The starting design was an antibody Fv directed at a bacterial DUF3788 domain-containing protein.

Target sequence: MIDIQNKNSSPSLDEIVEYIRNPVFLEFCEDVKIKFNAKEQLDFSSCSWEYGWNVKFKKSGKNLCTIYPREEYFTVLIVVGKKQKEAVEDILSDCSDRIKDVYHQTKEGNGQKWLMIDLEDKDKTYEDVLRLINIRKN

Starting design: VH: QVQLVQSGAEVKKPGASVKVSCKAFGYTFTGFYMHWVRQAPGQGLEWVGWIHRFSSSTRYAQKFQGRVTMTRDTSISTAYMELSRLRSDDTAVYYCARMLQGADFTYFDYWGQGTMVTVSS VL: DIQMTQSPSSVSASVGDRVTIACQASQSIDGDVNWYQQRPGKAPQLLIYKASNLESGVPSRFSGSGSGTDFTLTINSLQPEDFATYYCQQFLLKYVTFGGGTKLEIK

This is the structural model for those sequences.
């Protein structure tokens, strides 16, 4: 099994899929690539809590989301800045309770909220994450 | 409004086990990691471990590996830490602490009041 | 695992003094150090996060600096309420380590 904390050995996406061991991750990656015409990029984070390799999805140089690999689930980071705030808040009442809770409990820093959303299943939260990425894209 | 309320003081004999509870109020319990930190009398802070926000995943400091179990009951917003095979040097105040996380910061923003565990023969 | 070496272990100072507390990580941790204050009989409270950022409500006489392995907490113009123990903290690879603490005693 790969060591995602080894900065000298960049994993492939397939190796990340094997690390997570949840087929929802591959489905999510394919959804993001197809729905938003996004490009994947493997990135190494030196941030202490999220140290290691992650997967970014970018469109036209803009980071749409960052995915942190976990065992049997994954965490999606979506940045909600000034440009996105109104659009996100407009859909929030229709989002799953998990999305609402993450949004309200996330501390704003430098005018942005950095939403950390854990996905394990292809459920309402999964679909709402795709809606948030769509807002981020625009 | 965020508050962490821990179970009361415990006195145990060497070889026994103790289970400390931490009930969360004023926030969505499954949105945050819960950490446990202990402090022996007159000593510094020592991290014991964490339990994940919504899964059963845990991580423990190496010195506690094999003796500590962290669990939670999300229906009552309560985290638990159980320490087994107690010895006198496990005498300490045990704190639960909520972890606040942003993209580039991570720290403990709310702490329980502490639970004194005394291990003596 | 990452060790956090904190010095001095105790310091005596007078009201109005400047006090500097050092914390050294056993390997580089970028700027990922937090500082906590613990008053006697109380749970710790955050003072500074990510080396140099003051938490809301923390007096401006507190400041932090450092990166890599070497970090400092400075208290300018020491006040009676600053009589407490101070801890640095790191969290690399989802493991947490505190420094050994610095007990600040007022002369």

All structures were modelled, and all effects on binding were computed from those models rather than measured. Binder residues are marked HC (heavy chain) or LC (light chain) and numbered sequentially along each chain. Unmarked residues belong to the target.

The Fv gathered around a target loop bearing S48 and W49. HC Y33, HC H35, HC M99, HC T106 and LC F91 surrounded W49, while LC D32 and LC L93 hydrogen-bonded to S48. Elsewhere, CDR-H1 lay against the helical residues D101 and Q105, CDR-H2 met Y73 and D118, and LC E55 formed a salt bridge with K107. Each mutant was compared with the best design so far, called the reference.

## Mutant 1: HC M99E

This swap put glutamate in place of a CDR-H3 methionine that rested against W49. Predicted affinity decreased sharply. The mutant could not be placed reliably on the target, but burying a charge beside the indole ring would probably be costly.

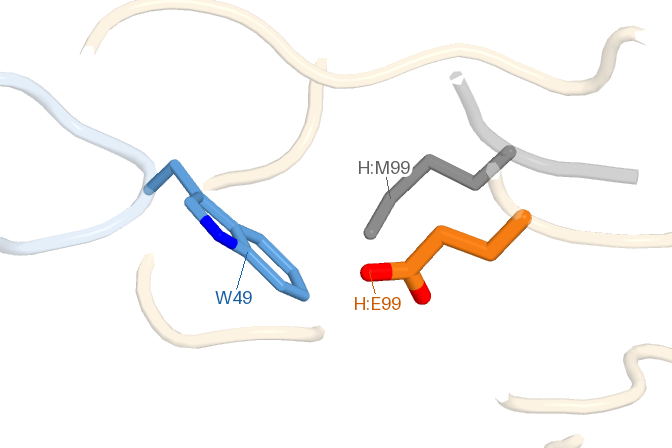
HC M99E beside W49, with the old side chain in gray, the new one in orange and the target in blue. The close-ups each come from a single predicted structure, whose polar contacts are dashed; the description keeps to bonds found in a majority of the models.

## Mutant 2: HC T28Q/T106V

HC T28 in CDR-H1 had hydrogen-bonded to D101, and HC T106 in CDR-H3 had touched W49. The mutant was a better predicted binder and became the reference. HC Q28 still touched D101 without the hydrogen bond, and HC V106 stayed against W49. Trading a hydroxyl for a methyl may have suited the tryptophan, although neither swap was tested alone.

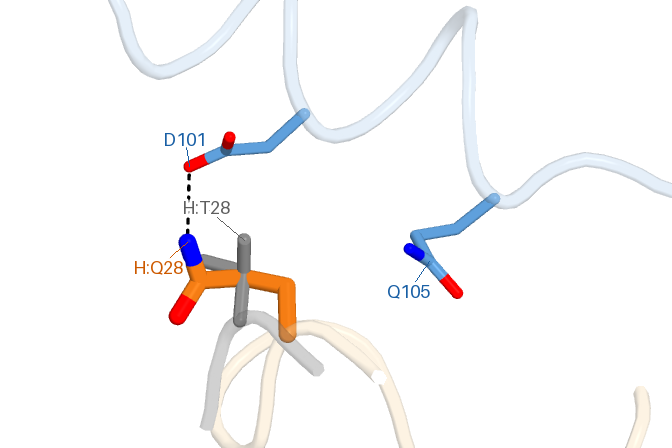
HC T28Q with D101 and Q105.

## Mutant 3: HC F54H

Histidine replaced the CDR-H2 phenylalanine that lay against Y73 and D118. The result was a much poorer predicted binder. HC H54 kept the contact with D118 but lost Y73, suggesting that a smaller, more polar ring covered this surface less well.

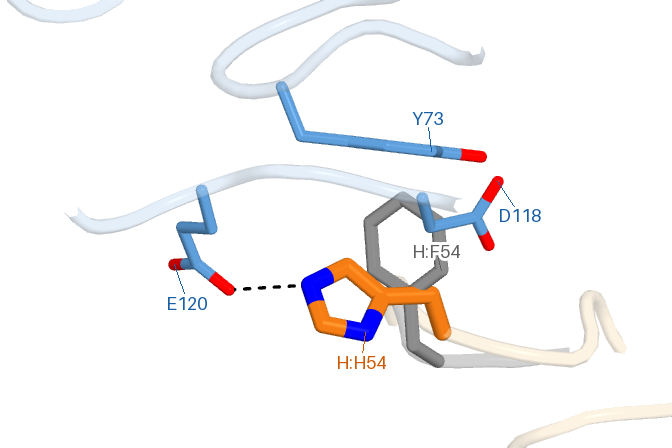
HC F54H with Y73, D118 and E120, the old binder superimposed on the new pose.

## Mutant 4: HC Y107A and LC D32N/L92F

HC Y107 in CDR-H3 had only grazed K107. LC D32 in CDR-L1 had hydrogen-bonded to the side chain and backbone of S48, which LC L92 in CDR-L3 also touched. Predicted affinity decreased greatly, and no dependable binding geometry emerged. Disturbed bonding around S48 was one possible cause, but removing the tyrosine could also have left CDR-H3 less well supported.

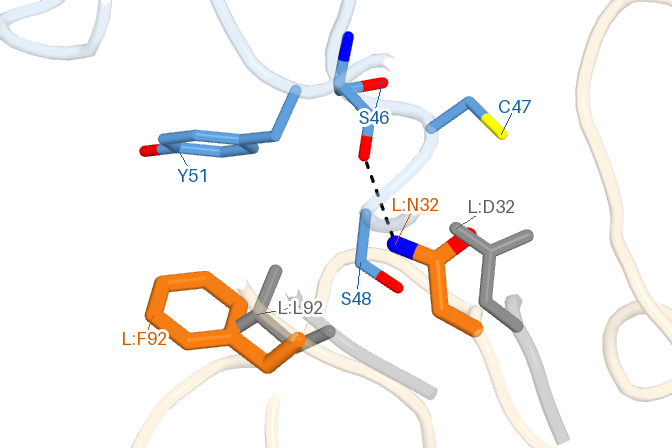
LC D32N/L92F with S46, C47, S48 and Y51.

## Mutant 5: HC F54I

The phenylalanine against Y73 and D118 was next swapped for isoleucine. This mutant was a far poorer predicted binder, and its placement was uncertain. Together with the histidine result, this suggested that the site preferred a side chain that was both aromatic and nonpolar.

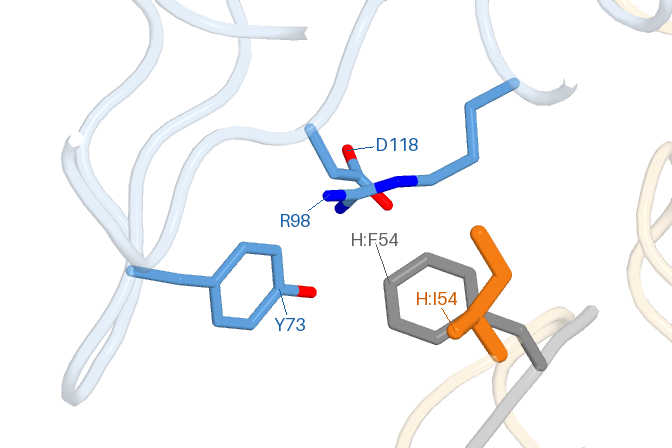
HC F54I with Y73, R98 and D118.

## Mutant 6: HC L100V and LC F91L

Both swaps shrank CDR3 side chains: HC L100 had leaned on K107, and LC F91 on S48 and W49. Predicted affinity decreased. HC V100 made no consistent contact and LC L91 retained only W49, although LC D30 gained a contact with S46. The smaller residues probably filled the interface less completely.

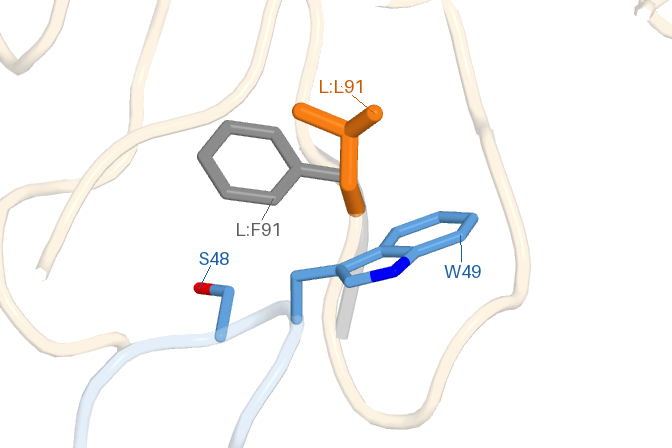
LC F91L with S48 and W49.

## Mutant 7: HC Y27R/Y33W

Of these CDR-H1 tyrosines, HC Y27 had brushed Q105 and HC Y33 had flanked W49. The swaps gave a poorer predicted binder. HC R27 found no stable partner, while HC W33 stayed against W49 and HC Q101 joined it there. These modest contact changes did not clearly explain the decrease.

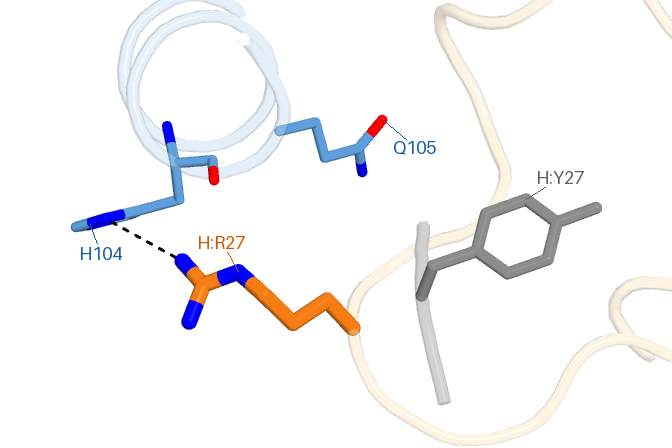
HC Y27R with target residues H104 and Q105.

## Mutant 8: HC Q28T/G31I/D104G

HC Q28, which had touched D101, reverted to threonine. Nearby HC G31 had lacked any lasting contact, and HC D104 in CDR-H3 had only skimmed C47. Predicted affinity increased, and all three swaps were carried forward.

The binder shifted on the target. HC T28 hydrogen-bonded to Q105, HC I31 settled against D101, V102 and Q105, and HC G104 lightly touched W114. The isoleucine plausibly helped by covering helix surface that glycine could not reach, but its contribution was not isolated.

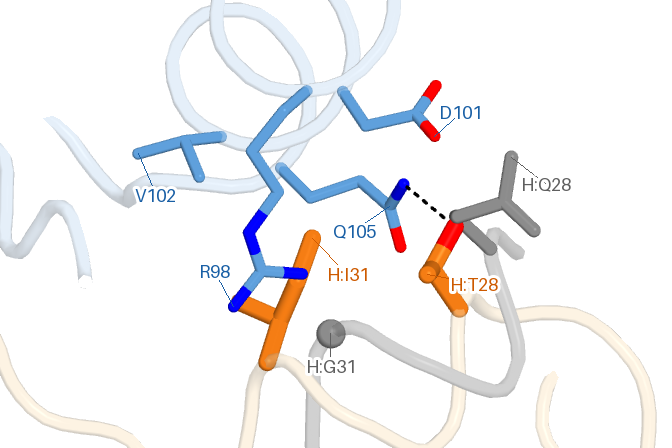
HC Q28T/G31I with R98, D101, V102 and Q105.

## Mutant 9: HC A103Y/V106Y and LC K94G

In CDR-H3, HC A103 had sat against G109 and W114, and HC V106 against W49. LC K94 in CDR-L3 had made marginal contact with S48. Predicted affinity decreased steeply. HC Y103 met N110 and W114, HC Y106 still met W49, and LC G94 formed a backbone hydrogen bond with S48. The contacts alone did not account for the loss, though the two tyrosines may have crowded the loop.

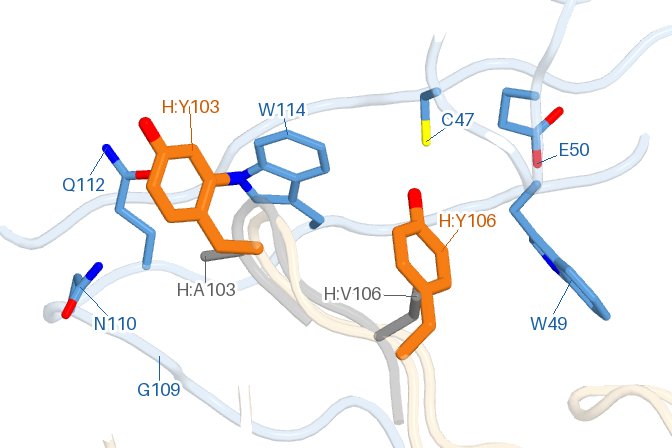
HC A103Y/V106Y with target residues including W49, G109, N110 and W114.

## Mutant 10: LC E55W

Tryptophan replaced the CDR-L2 glutamate that paired with K107. The mutant was a much poorer predicted binder. LC W55 touched the lysine but could not form a salt bridge, and HC F105 lost its own contact with K107. A new hydrogen bond from HC R53 to T75 apparently did not make up for the missing charge pair.

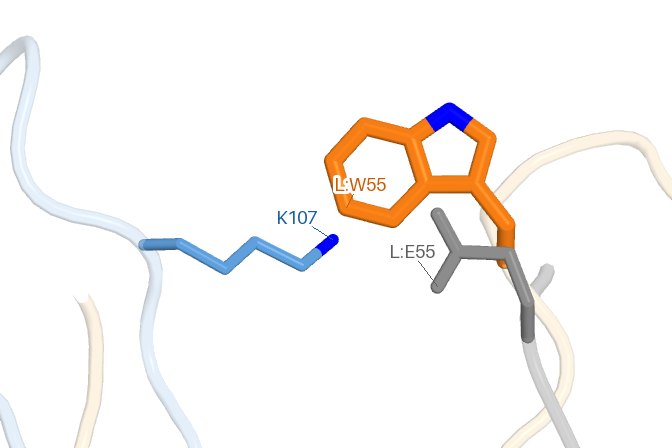
LC E55W with K107.

## Mutant 11: HC H52Y

HC H52 in CDR-H2 had touched Y73 and hydrogen-bonded to it. With tyrosine there, predicted affinity increased, and this mutant became the reference.

The binder moved again, and HC Y52 lay against D118 and hydrogen-bonded to it. HC R53 gained contact with Y73 and a salt bridge with E120, and HC Q101 bonded to R70. Meanwhile, HC F54 left D118 and HC L100 left K107. The longer reach of the phenol to the aspartate may have favored this arrangement.

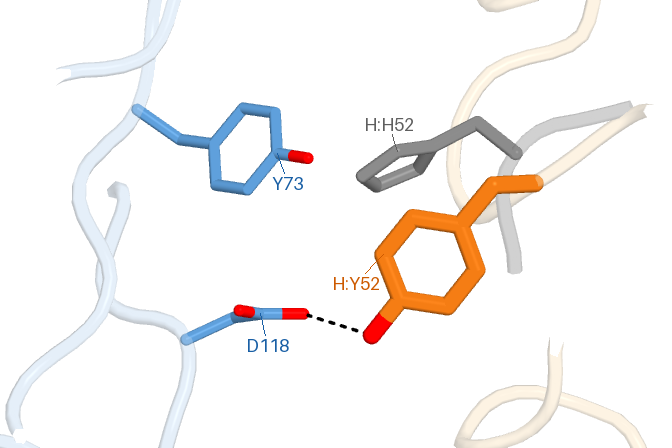
HC H52Y with Y73 and D118, the old binder superimposed on the new pose.

## Mutant 12: HC R98N

Asparagine replaced an arginine at the base of CDR-H3 that had scarcely reached Q105. Predicted affinity decreased sharply, and the complex could not be modelled with confidence. So slight a contact did not explain the loss. Arginine at this position often braces CDR-H3, and it may have done so here.

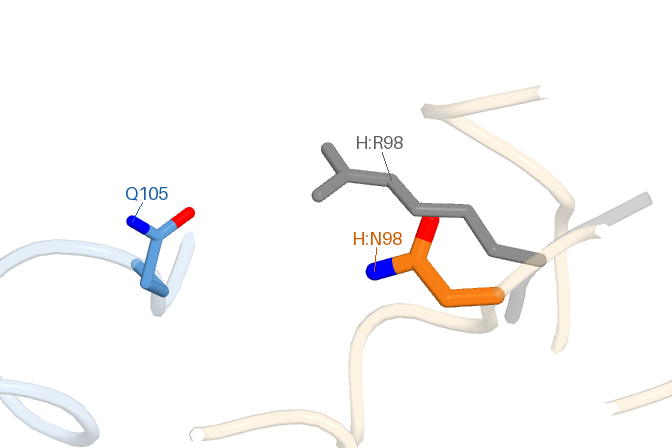
HC R98N with Q105.

## Mutant 13: HC Y52W and LC I29Q

HC Y52 had hydrogen-bonded to D118, whereas LC I29 in CDR-L1 had only grazed S48. The swaps produced a far poorer predicted binder with no well-defined placement. Tryptophan added bulk and removed the hydroxyl, while glutamine put a polar group at a position that usually anchors CDR-L1. Either could have been responsible.

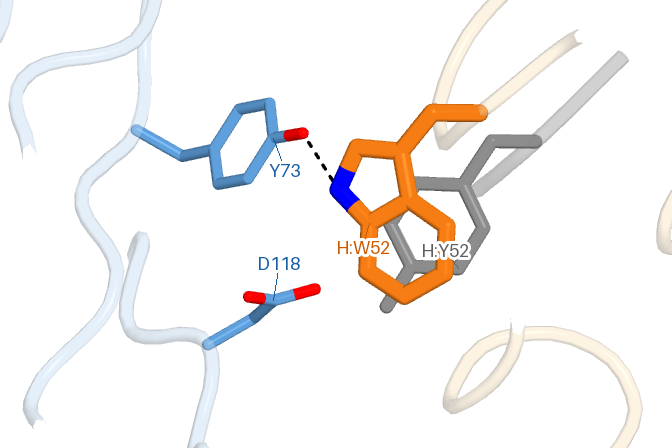
HC Y52W with Y73 and D118.

## Mutant 14: HC R53P

HC R53 in CDR-H2 had touched Y73 and formed salt bridges with D118 and E120, while lying near the target's positively charged R98. Predicted affinity increased greatly with proline, making this the new reference.

HC P53 had no persistent target contact, and HC Q101 lost hydrogen bonds to R70 and D118. However, the backbone of HC T30 now bonded to target R98, HC F54 lay against that same arginine, and HC Y52 reached Y73. Relief of charge repulsion, perhaps with a stiffer loop, seemed to outweigh the lost salt bridges.

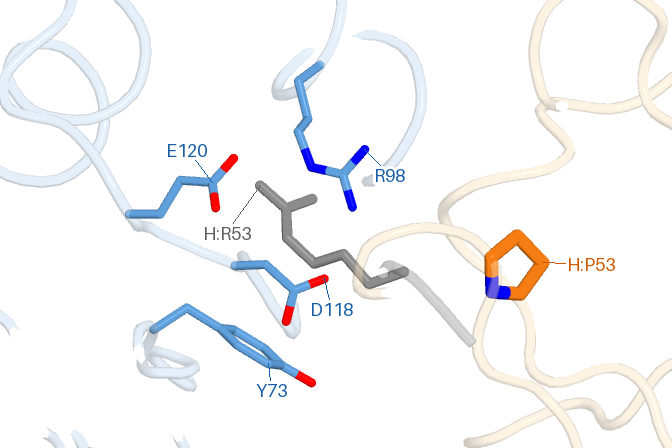
HC R53P with Y73, R98, D118 and E120.

## Mutant 15: HC T28R/Q101F

HC T28 had hydrogen-bonded to D101 and Q105, and HC Q101 in CDR-H3 to E50. Predicted affinity was essentially unchanged, so the reference was kept. HC R28 retained the backbone bond to Q105 and formed a salt bridge with D101, but brought its charge close to target R98. HC F101 exchanged the E50 bond for contacts with W49, W114 and M116, and HC A103 picked up G109. Gains and losses may have cancelled.

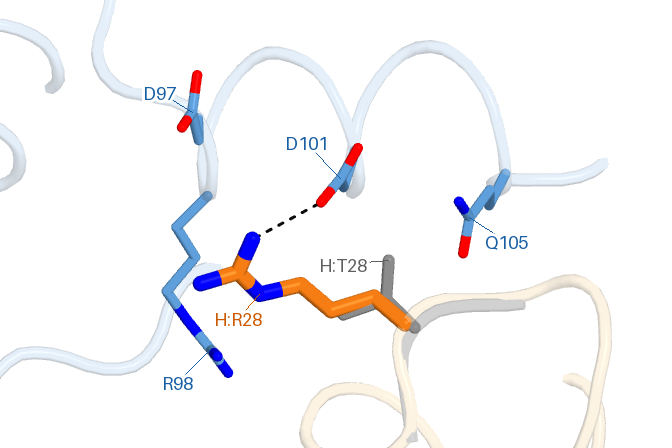
HC T28R with D97, R98, D101 and Q105.

## The resulting design

Mutant 14 was the best overall. It differed from the start by HC G31I/H52Y/R53P/D104G/T106V and was a far better predicted binder, with a confidently modelled interface.

Final design: VH: QVQLVQSGAEVKKPGASVKVSCKAFGYTFTIFYMHWVRQAPGQGLEWVGWIYPFSSSTRYAQKFQGRVTMTRDTSISTAYMELSRLRSDDTAVYYCARMLQGAGFVYFDYWGQGTMVTVSS VL: DIQMTQSPSSVSASVGDRVTIACQASQSIDGDVNWYQQRPGKAPQLLIYKASNLESGVPSRFSGSGSGTDFTLTINSLQPEDFATYYCQQFLLKYVTFGGGTKLEIK

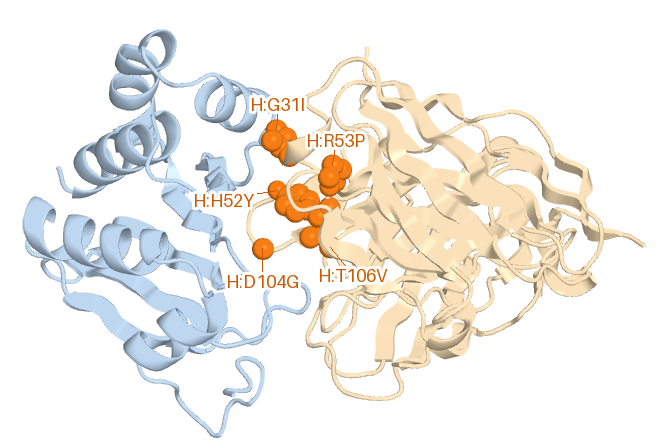
The final complex, with the target in pale blue, the binder in pale orange and the side chains that differ from the start as orange spheres.

The predictions favored a close, largely nonpolar enclosure for W49, with HC M99 and HC V106 among the rings of HC Y33, HC H35, HC W50 and LC F91. Next to it, LC D32 and the backbone of LC L93 supplied hydrogen bonds to S48. K107 was best served by the acidic LC E55, flanked by HC L100, HC F105 and HC Y107. The surface around Y73 and D118 favored tyrosine at HC 52, proline over arginine at HC 53, and phenylalanine at HC 54. Along the helix, the best design combined polar HC T28 and HC T30 with hydrophobic HC I31, though none was tested alone.

The predictions argued against a negative charge at HC 99, loss of the acidic partner for K107, and swapping HC R98 for asparagine despite its minimal contact. Less directly, they also disfavored a positive charge near target R98, bulky side chains at HC 103 and HC 106, and smaller ones at HC 100 and LC 91.